# A helical minibinder on the surface of FN3con

The surface covered by this binder ran across a β-sheet of FN3con, a synthetic fibronectin type III domain, and onto the adjoining loops. It combined small polar side chains, scattered charges and a proline-rich, nonpolar stretch. The binder, 90 residues long, lay against it with two helices.

Target: MHHHHHHLVPRGSPSPPGNLRVTDVTSTSVTLSWEPPPGPITGYRVEYREAGGEWKEVTVPGSETSYTVTGLKPGTEYEFRVRAVNGAGEGPPSSVSVTT

Starting design: MPPTTPEDRRERRRLRRRYILQARNAREHMRSDRRLIRRYRRELRRLRNADEPDEELIEYYIGLIRSSIRHYYRAIAIYRRNRRLAAALA

Modelled complex:
């Protein structure tokens, strides 16, 4: 009846996104790019803050591998985190910091 | 407004250098995107050739390819913009 197929998709919450990096910076925006962890991935949570500030977050569809955060203050250091989400839950983040 | 003080000239040089580095970074991302697109196409072919194709996973990989192509063209635009900005501060 049921077969054990070889799936590339792990059981459980996802691994962190791979190779998270900043692909564009302006005075008021940051574009992040990443490689999906073994999938399928249903979504990503992108979290960001000024150093010492409150975390803000956005949700990104699982088929996306980049996102641009806008509305940032110029000359300001921000920390970014990206977590993958699948049917089993949310995984640990990958992080990067950059100054606008 | 043209730089008028030593401090203004140092800031101009720092900003130009930042644009140059950002253009180089965008070029590296163009290369990375091409590698990812090739990898995802290979995985998609493997999934389509499976004895029991997983249509949901196939559609997921199609989405990844589409996103990577979009990111590739964005990286080209970022590269060009930063080159223009660096040239303006030369």
């Amino acid at each position: 009846m049921h077969h054990h197929h070889h799936h590339l998709v792990p059981r459980g919450s996802p691994s962190p996104p791979g190779n998270l990096r900043v692909t564009d910076v302006t005075s008021t925006s940051v574009t992040l790019s990443w490689e999906p962890p073994p999938g399928p991935i249903t979504g990503y949570r992108v979290e960001y803050r000024e150093a010492g500030g409150e975390w803000k977050e956005v949700t990104v569809p699982g088929s996306e591998t980049s996102y641009t955060v806008t509305g940032l203050k110029p000359g300001t250091e921000y920390e970014f985190r990206v977590r993958a989400v699948n049917g089993a839950g949310e995984g640990p983040p990958s992080s990067v910091s950059v100054t606008t | 407004m043209p730089p008028t003080t030593p401090e203004d000239r140092r800031e101009r040089r720092r900003l130009r250098r930042r644009y140059i580095l950002q253009a180089r970074n965008a070029r590296e991302h163009m290369r990375s995107d091409r590698r990812l697109i090739r990898r995802y196409r290979r995985e998609l072919r493997r999934l389509r050739n499976a004895d029991e194709p997983d249509e949901e996973l196939i559609e997921y990989y199609i989405g990844l390819i589409r996103s990577s192509i979009r990111h590739y063209y964005r990286a080209i635009a970022i590269y060009r913009r930063n080159r223009r900005l660096a040239a303006a501060l030369a």

At the outset, the binder's R39, R70 and R81 formed salt bridges with the target's E35, E64 and D24, respectively. The binder's L57, Y60 and L64 covered loops containing the target's P36, P40 and S63, while its H29 and H71 faced the sheet.

All structures and binding effects described here were computed, not measured. Each mutant was made from, and compared with, the best design so far, called the incumbent.

## 1. E52Q

E52, in a binder loop, had no steady contact with the target. Removing its charge was predicted to be harmless, and the incumbent stayed. Q52 was equally detached, which probably explains the indifference. Elsewhere, binder N25 lost a hydrogen bond and binder Y40 left the target's P36, at no evident cost.

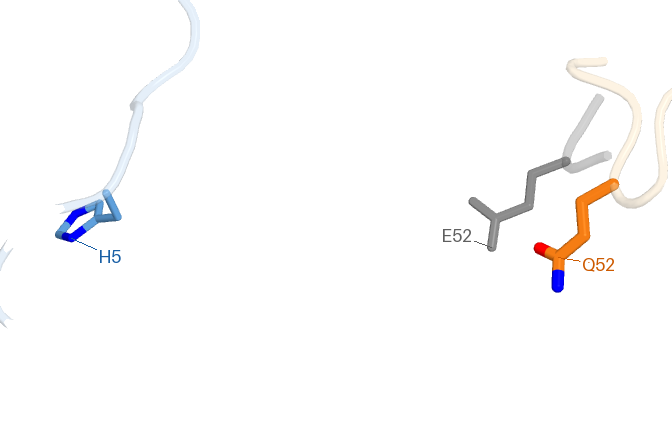
E52Q near target H5, with the old side chain in gray, the new one in orange and target residues in blue. These views use one predicted model apiece and draw its polar contacts as dashes; some don't hold up in repeat predictions, and the text doesn't count them.

## 2. L36I

L36, in the binder's first helix, rested against the target's E35. The isoleucine mutant scored level with the incumbent and was not kept. I36 made the same contact, suggesting that either hydrocarbon shape could cover the glutamate's nonpolar stem.

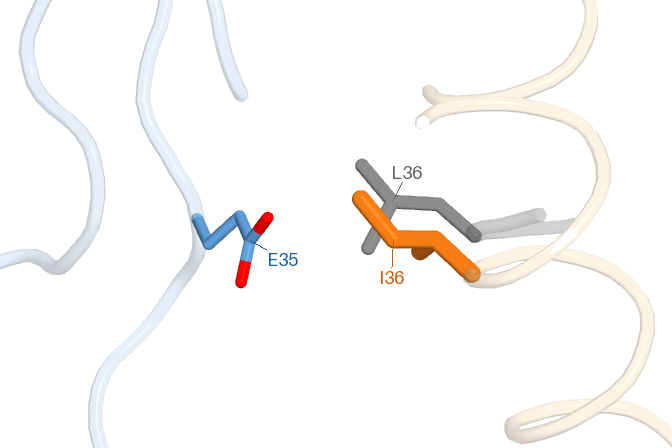
L36I beside target E35.

## 3. N25F

In the first helix, binder N25 hydrogen-bonded to the backbone of target V22. Phenylalanine here was predicted to be harmful, and the mutant could not be placed reliably. Since mutant 1 had lost that bond without penalty, the ring's bulk may have been the greater problem.

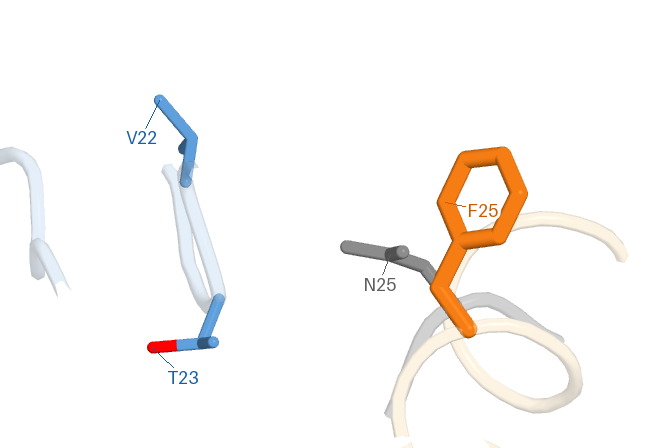
N25F with target V22 and T23.

## 4. R81Q

R81, in the binder's second helix, paired with the target's D24. With glutamine in its place, the design scored below the incumbent. Its position on the target became uncertain, plausibly because a shorter, neutral side chain could not replace the salt bridge.

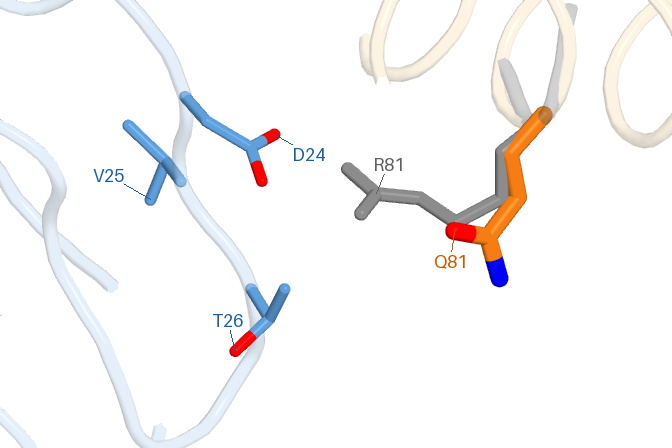
R81Q overlaid on the incumbent's pose, with target D24, V25 and T26.

## 5. R39N

The first helix reached the target's E35 through a salt bridge from R39. Asparagine was predicted to be harmful, and no dependable complex emerged. It probably lacked both the reach and the charge to engage the glutamate.

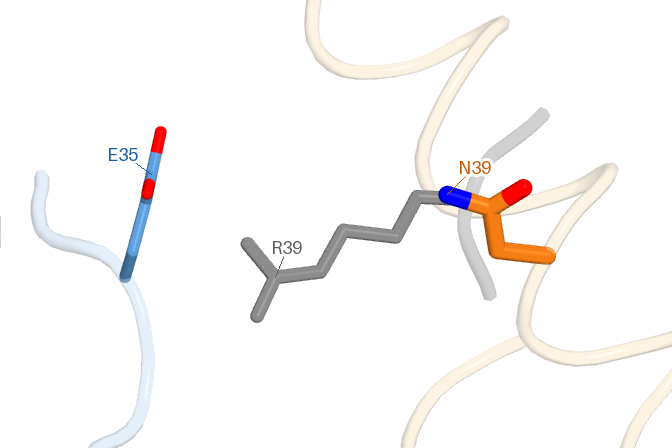
R39N beside target E35.

## 6. L36D

This mutation put aspartate where binder L36 lay against target E35. The mutant scored below the incumbent and had no well-defined binding mode. Isoleucine had preserved a nonpolar contact, whereas aspartate would set one negative charge beside another, a likely source of repulsion.

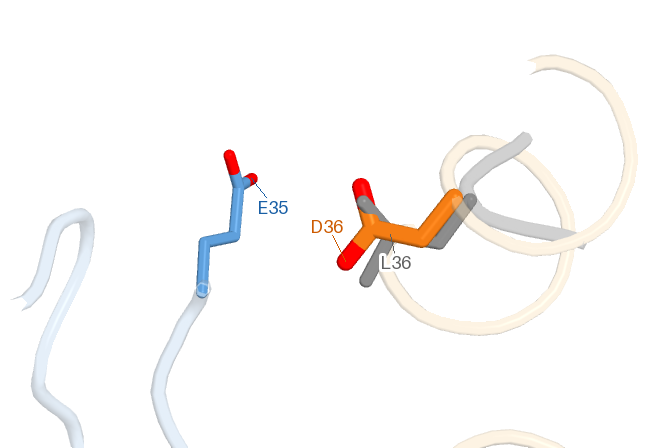
L36D overlaid on the incumbent's pose, with target E35.

## 7. Y60F

Y60, in the binder's second helix, leaned on the target's P40 and I41. Removing its hydroxyl was predicted to be very harmful, leaving the docking unresolved. Phenylalanine retained the ring, so these packing contacts did not explain the result; the hydroxyl may have had a polar role of its own.

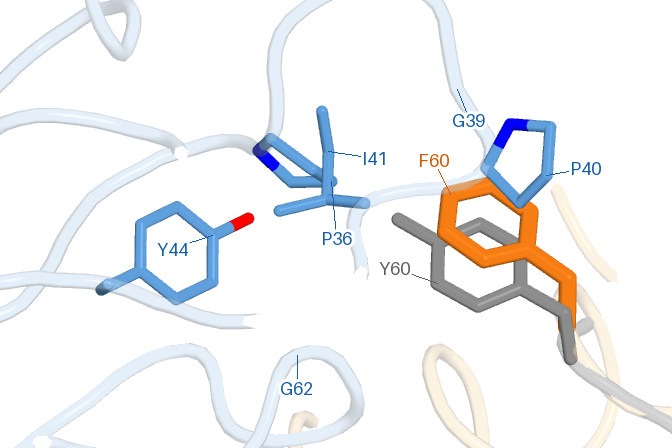
Y60F overlaid on the incumbent's pose, with target P36, G39, P40, I41, Y44 and G62.

## 8. I78V

Binder I78, in the second helix, sat against target D24. Valine was predicted to be helpful, and this mutant became the incumbent. V78 kept the contact, while the N25 hydrogen bond and Y40 packing disappeared, as in mutant 1. A smaller branched side chain may have fitted more comfortably, although no new contact accounted for the gain.

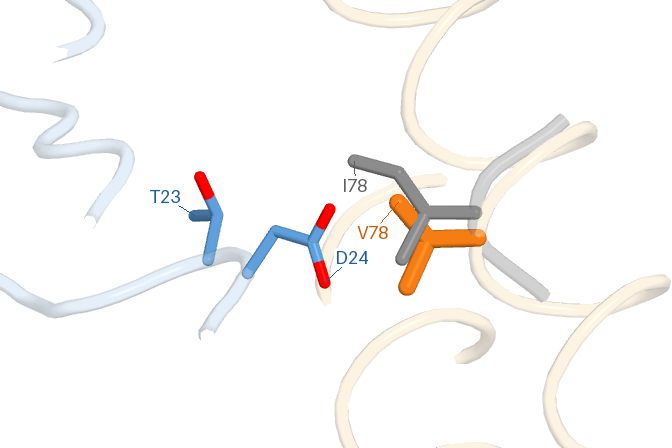
I78V with target T23 and D24.

## 9. L57D

In the new incumbent, L57 of the second helix touched L8 in the target's N-terminal tag region, having earlier touched P40. The aspartate mutant scored far below the incumbent, with no trustworthy placement. A carboxylate was probably ill suited to either nonpolar neighbour.

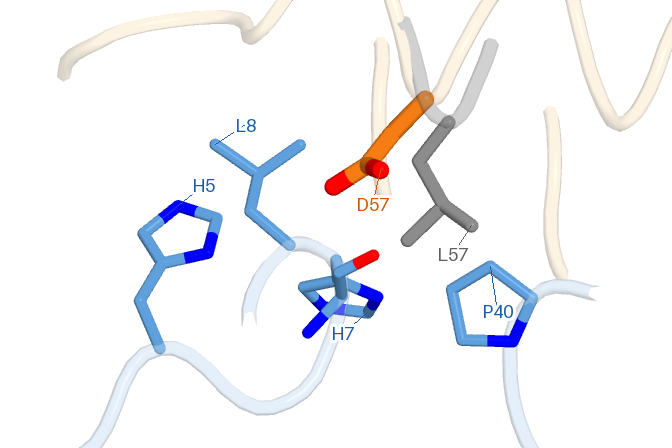
L57D with target H5, H7, L8 and P40.

## 10. D54N

D54 lay in a binder loop, without a lasting target contact. Its change to asparagine was predicted to be harmless but was not adopted. N54 grazed the target's H7, and binder L57 parted from target L8. Contacts with the tag region apparently mattered little.

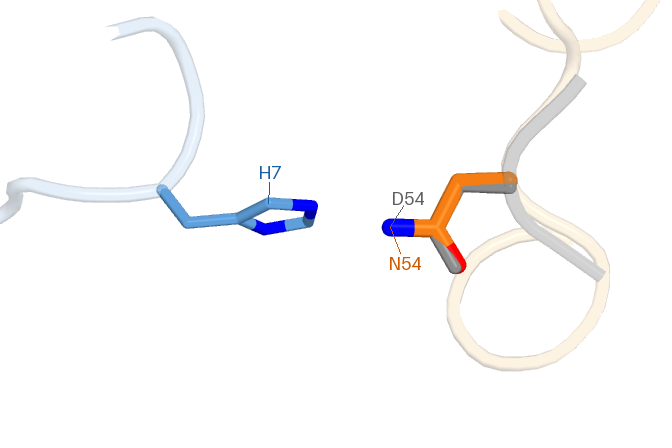
D54N near target H7.

## 11. Y60F

Y60F was tested again, now alongside V78, with the tyrosine still resting on target P40 and I41. Once more the mutant scored far below the incumbent and could not be positioned with confidence. The repeat strengthened the inference that the hydroxyl mattered.

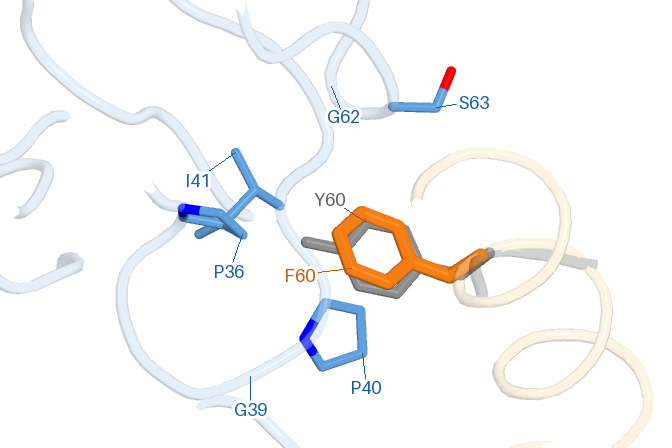
Y60F overlaid on the incumbent's pose, with target P36, G39, P40, I41, G62 and S63.

## 12. A50M/L57K

Binder A50, in a loop, had no regular partner on the target, while L57 touched target L8. Together the mutations were predicted to be very harmful, and the model gave no reliable complex. Neither was tested alone, though the result, like that of L57D, was consistent with position 57 disfavoring charge.

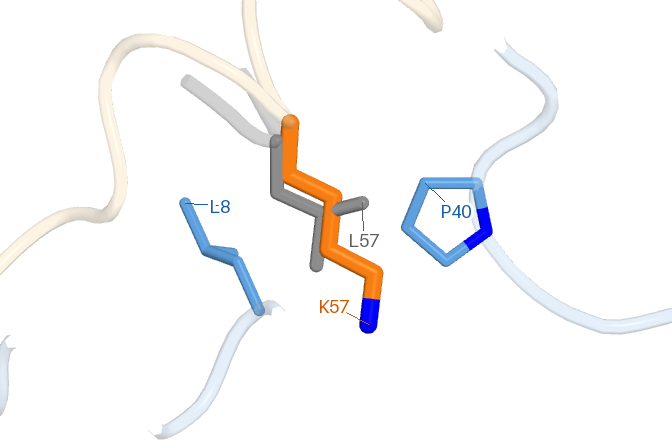
L57K with target L8 and P40.

## 13. R18K/R74A

R18 in the first helix only brushed the target's T99 and T100; R74 in the second hydrogen-bonded to target S66. The double mutant scored about even with the incumbent, which was retained. Neither new residue held a steady contact. Binder L57 left target L8, and binder Y60 gained a hydrogen bond to the backbone of target I41. Both arginines seemed dispensable, unless opposing effects cancelled.

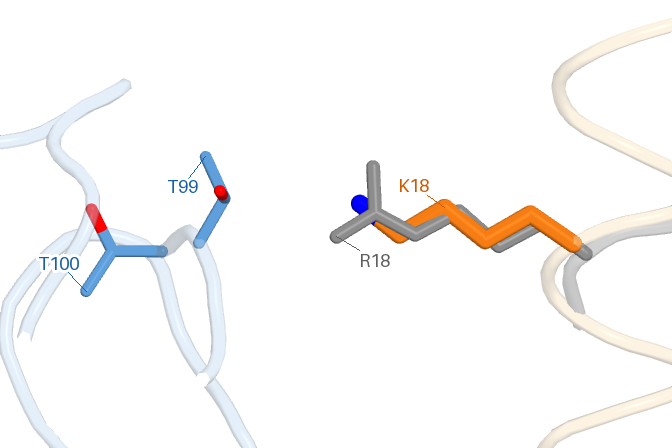
R18K with target T99 and T100.

## 14. V78Q

Glutamine replaced binder V78, which lay against target D24. This mutant scored far below the incumbent, and its docking was uncertain. With valine preferred to isoleucine and glutamine disfavored, the site appeared to suit a compact, nonpolar side chain.

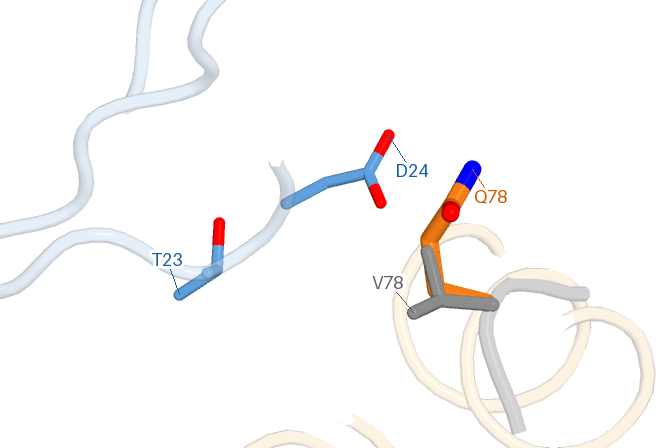
V78Q with target T23 and D24.

## 15. H71N

H71, in the second helix, both hydrogen-bonded to and pressed against the target's T23 and S33. Asparagine was predicted to be very helpful, and the mutant took over as incumbent. N71 bonded instead to target T65 and S66. Binder Y60 gained the hydrogen bond to the I41 backbone and a contact with target S63, while binder R74 settled against target T31. The smaller amide probably let the helix seat better while still satisfying the target's hydroxyl-rich surface.

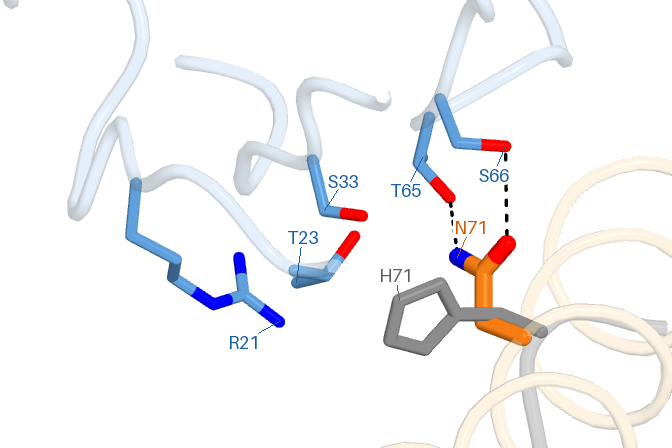
H71N with target R21, T23, S33, T65 and S66.

## 16. H29D/D33F

In the first helix, H29 lay against target R21 and T23, and D33 formed a salt bridge with that same arginine. The double mutant scored above the incumbent and replaced it. D29 took over the salt bridge and kept the T23 contact, while binder F33 covered target S33. The pair may have gained by adding packing without giving up the charge pairing, but neither mutation could be credited separately.

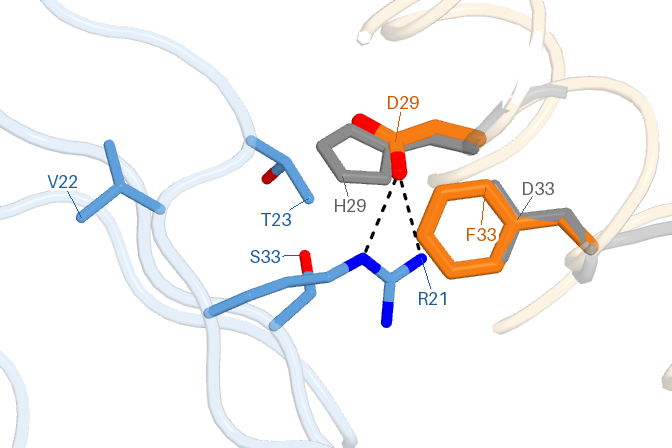
H29D/D33F with target R21, V22, T23 and S33.

## 17. Y60S

Binder Y60 now contacted target P40, I41 and S63 and hydrogen-bonded to the I41 backbone. Serine was predicted to be very harmful, yielding no credible pose. Phenylalanine had offered the ring without the hydroxyl, and serine offered a hydroxyl without the ring's reach. The site seemed to need both.

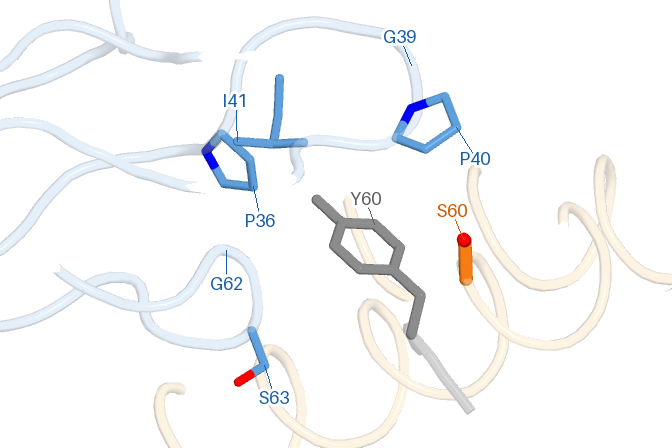
Y60S with target P36, G39, P40, I41, G62 and S63.

## The resulting design

The best design carried H29D/D33F/H71N/I78V. It scored far above the starting design, and its interface was predicted with confidence.

Final design: MPPTTPEDRRERRRLRRRYILQARNAREDMRSFRRLIRRYRRELRRLRNADEPDEELIEYYIGLIRSSIRNYYRAIAVYRRNRRLAAALA

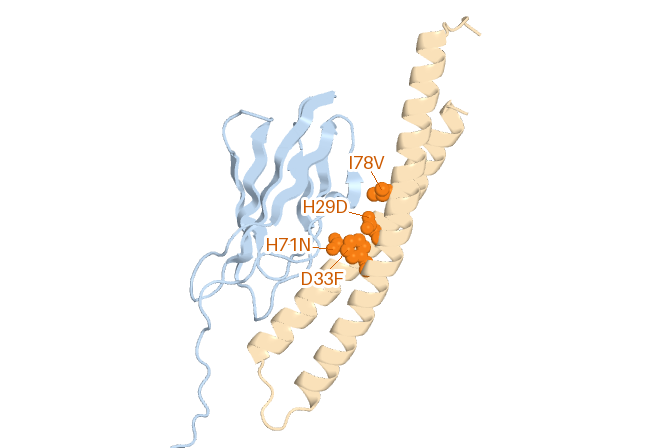
The final complex, with the target in pale blue, the binder in pale orange and side chains that differ from the start as orange spheres.

## What FN3con wanted from a binder

The predictions favored tyrosine at binder position 60, with its ring on the target's P40 loop and its hydroxyl presumably bonding to the I41 backbone. Nearby, they favored keeping leucine at 57. Over the sheet they preferred small side chains: asparagine at 71, facing target T65 and S66, and valine at 78, beside target D24.

Complementary charges were favored too, with binder R39 opposite target E35 and binder R81 opposite target D24. Aspartate at 29, facing target R21, was supported as a pair with phenylalanine at 33. Binder position 36 accepted leucine or isoleucine. The binder's L64, S67 and R70 also held contacts but were never varied, while its positions 18, 52, 54 and 74 appeared tolerant.

The changes to avoid, by these predictions, were loss of either the ring or the hydroxyl at binder position 60, neutral replacements for R39 or R81, aspartate at 36, charge at 57, phenylalanine at 25 and glutamine at 78.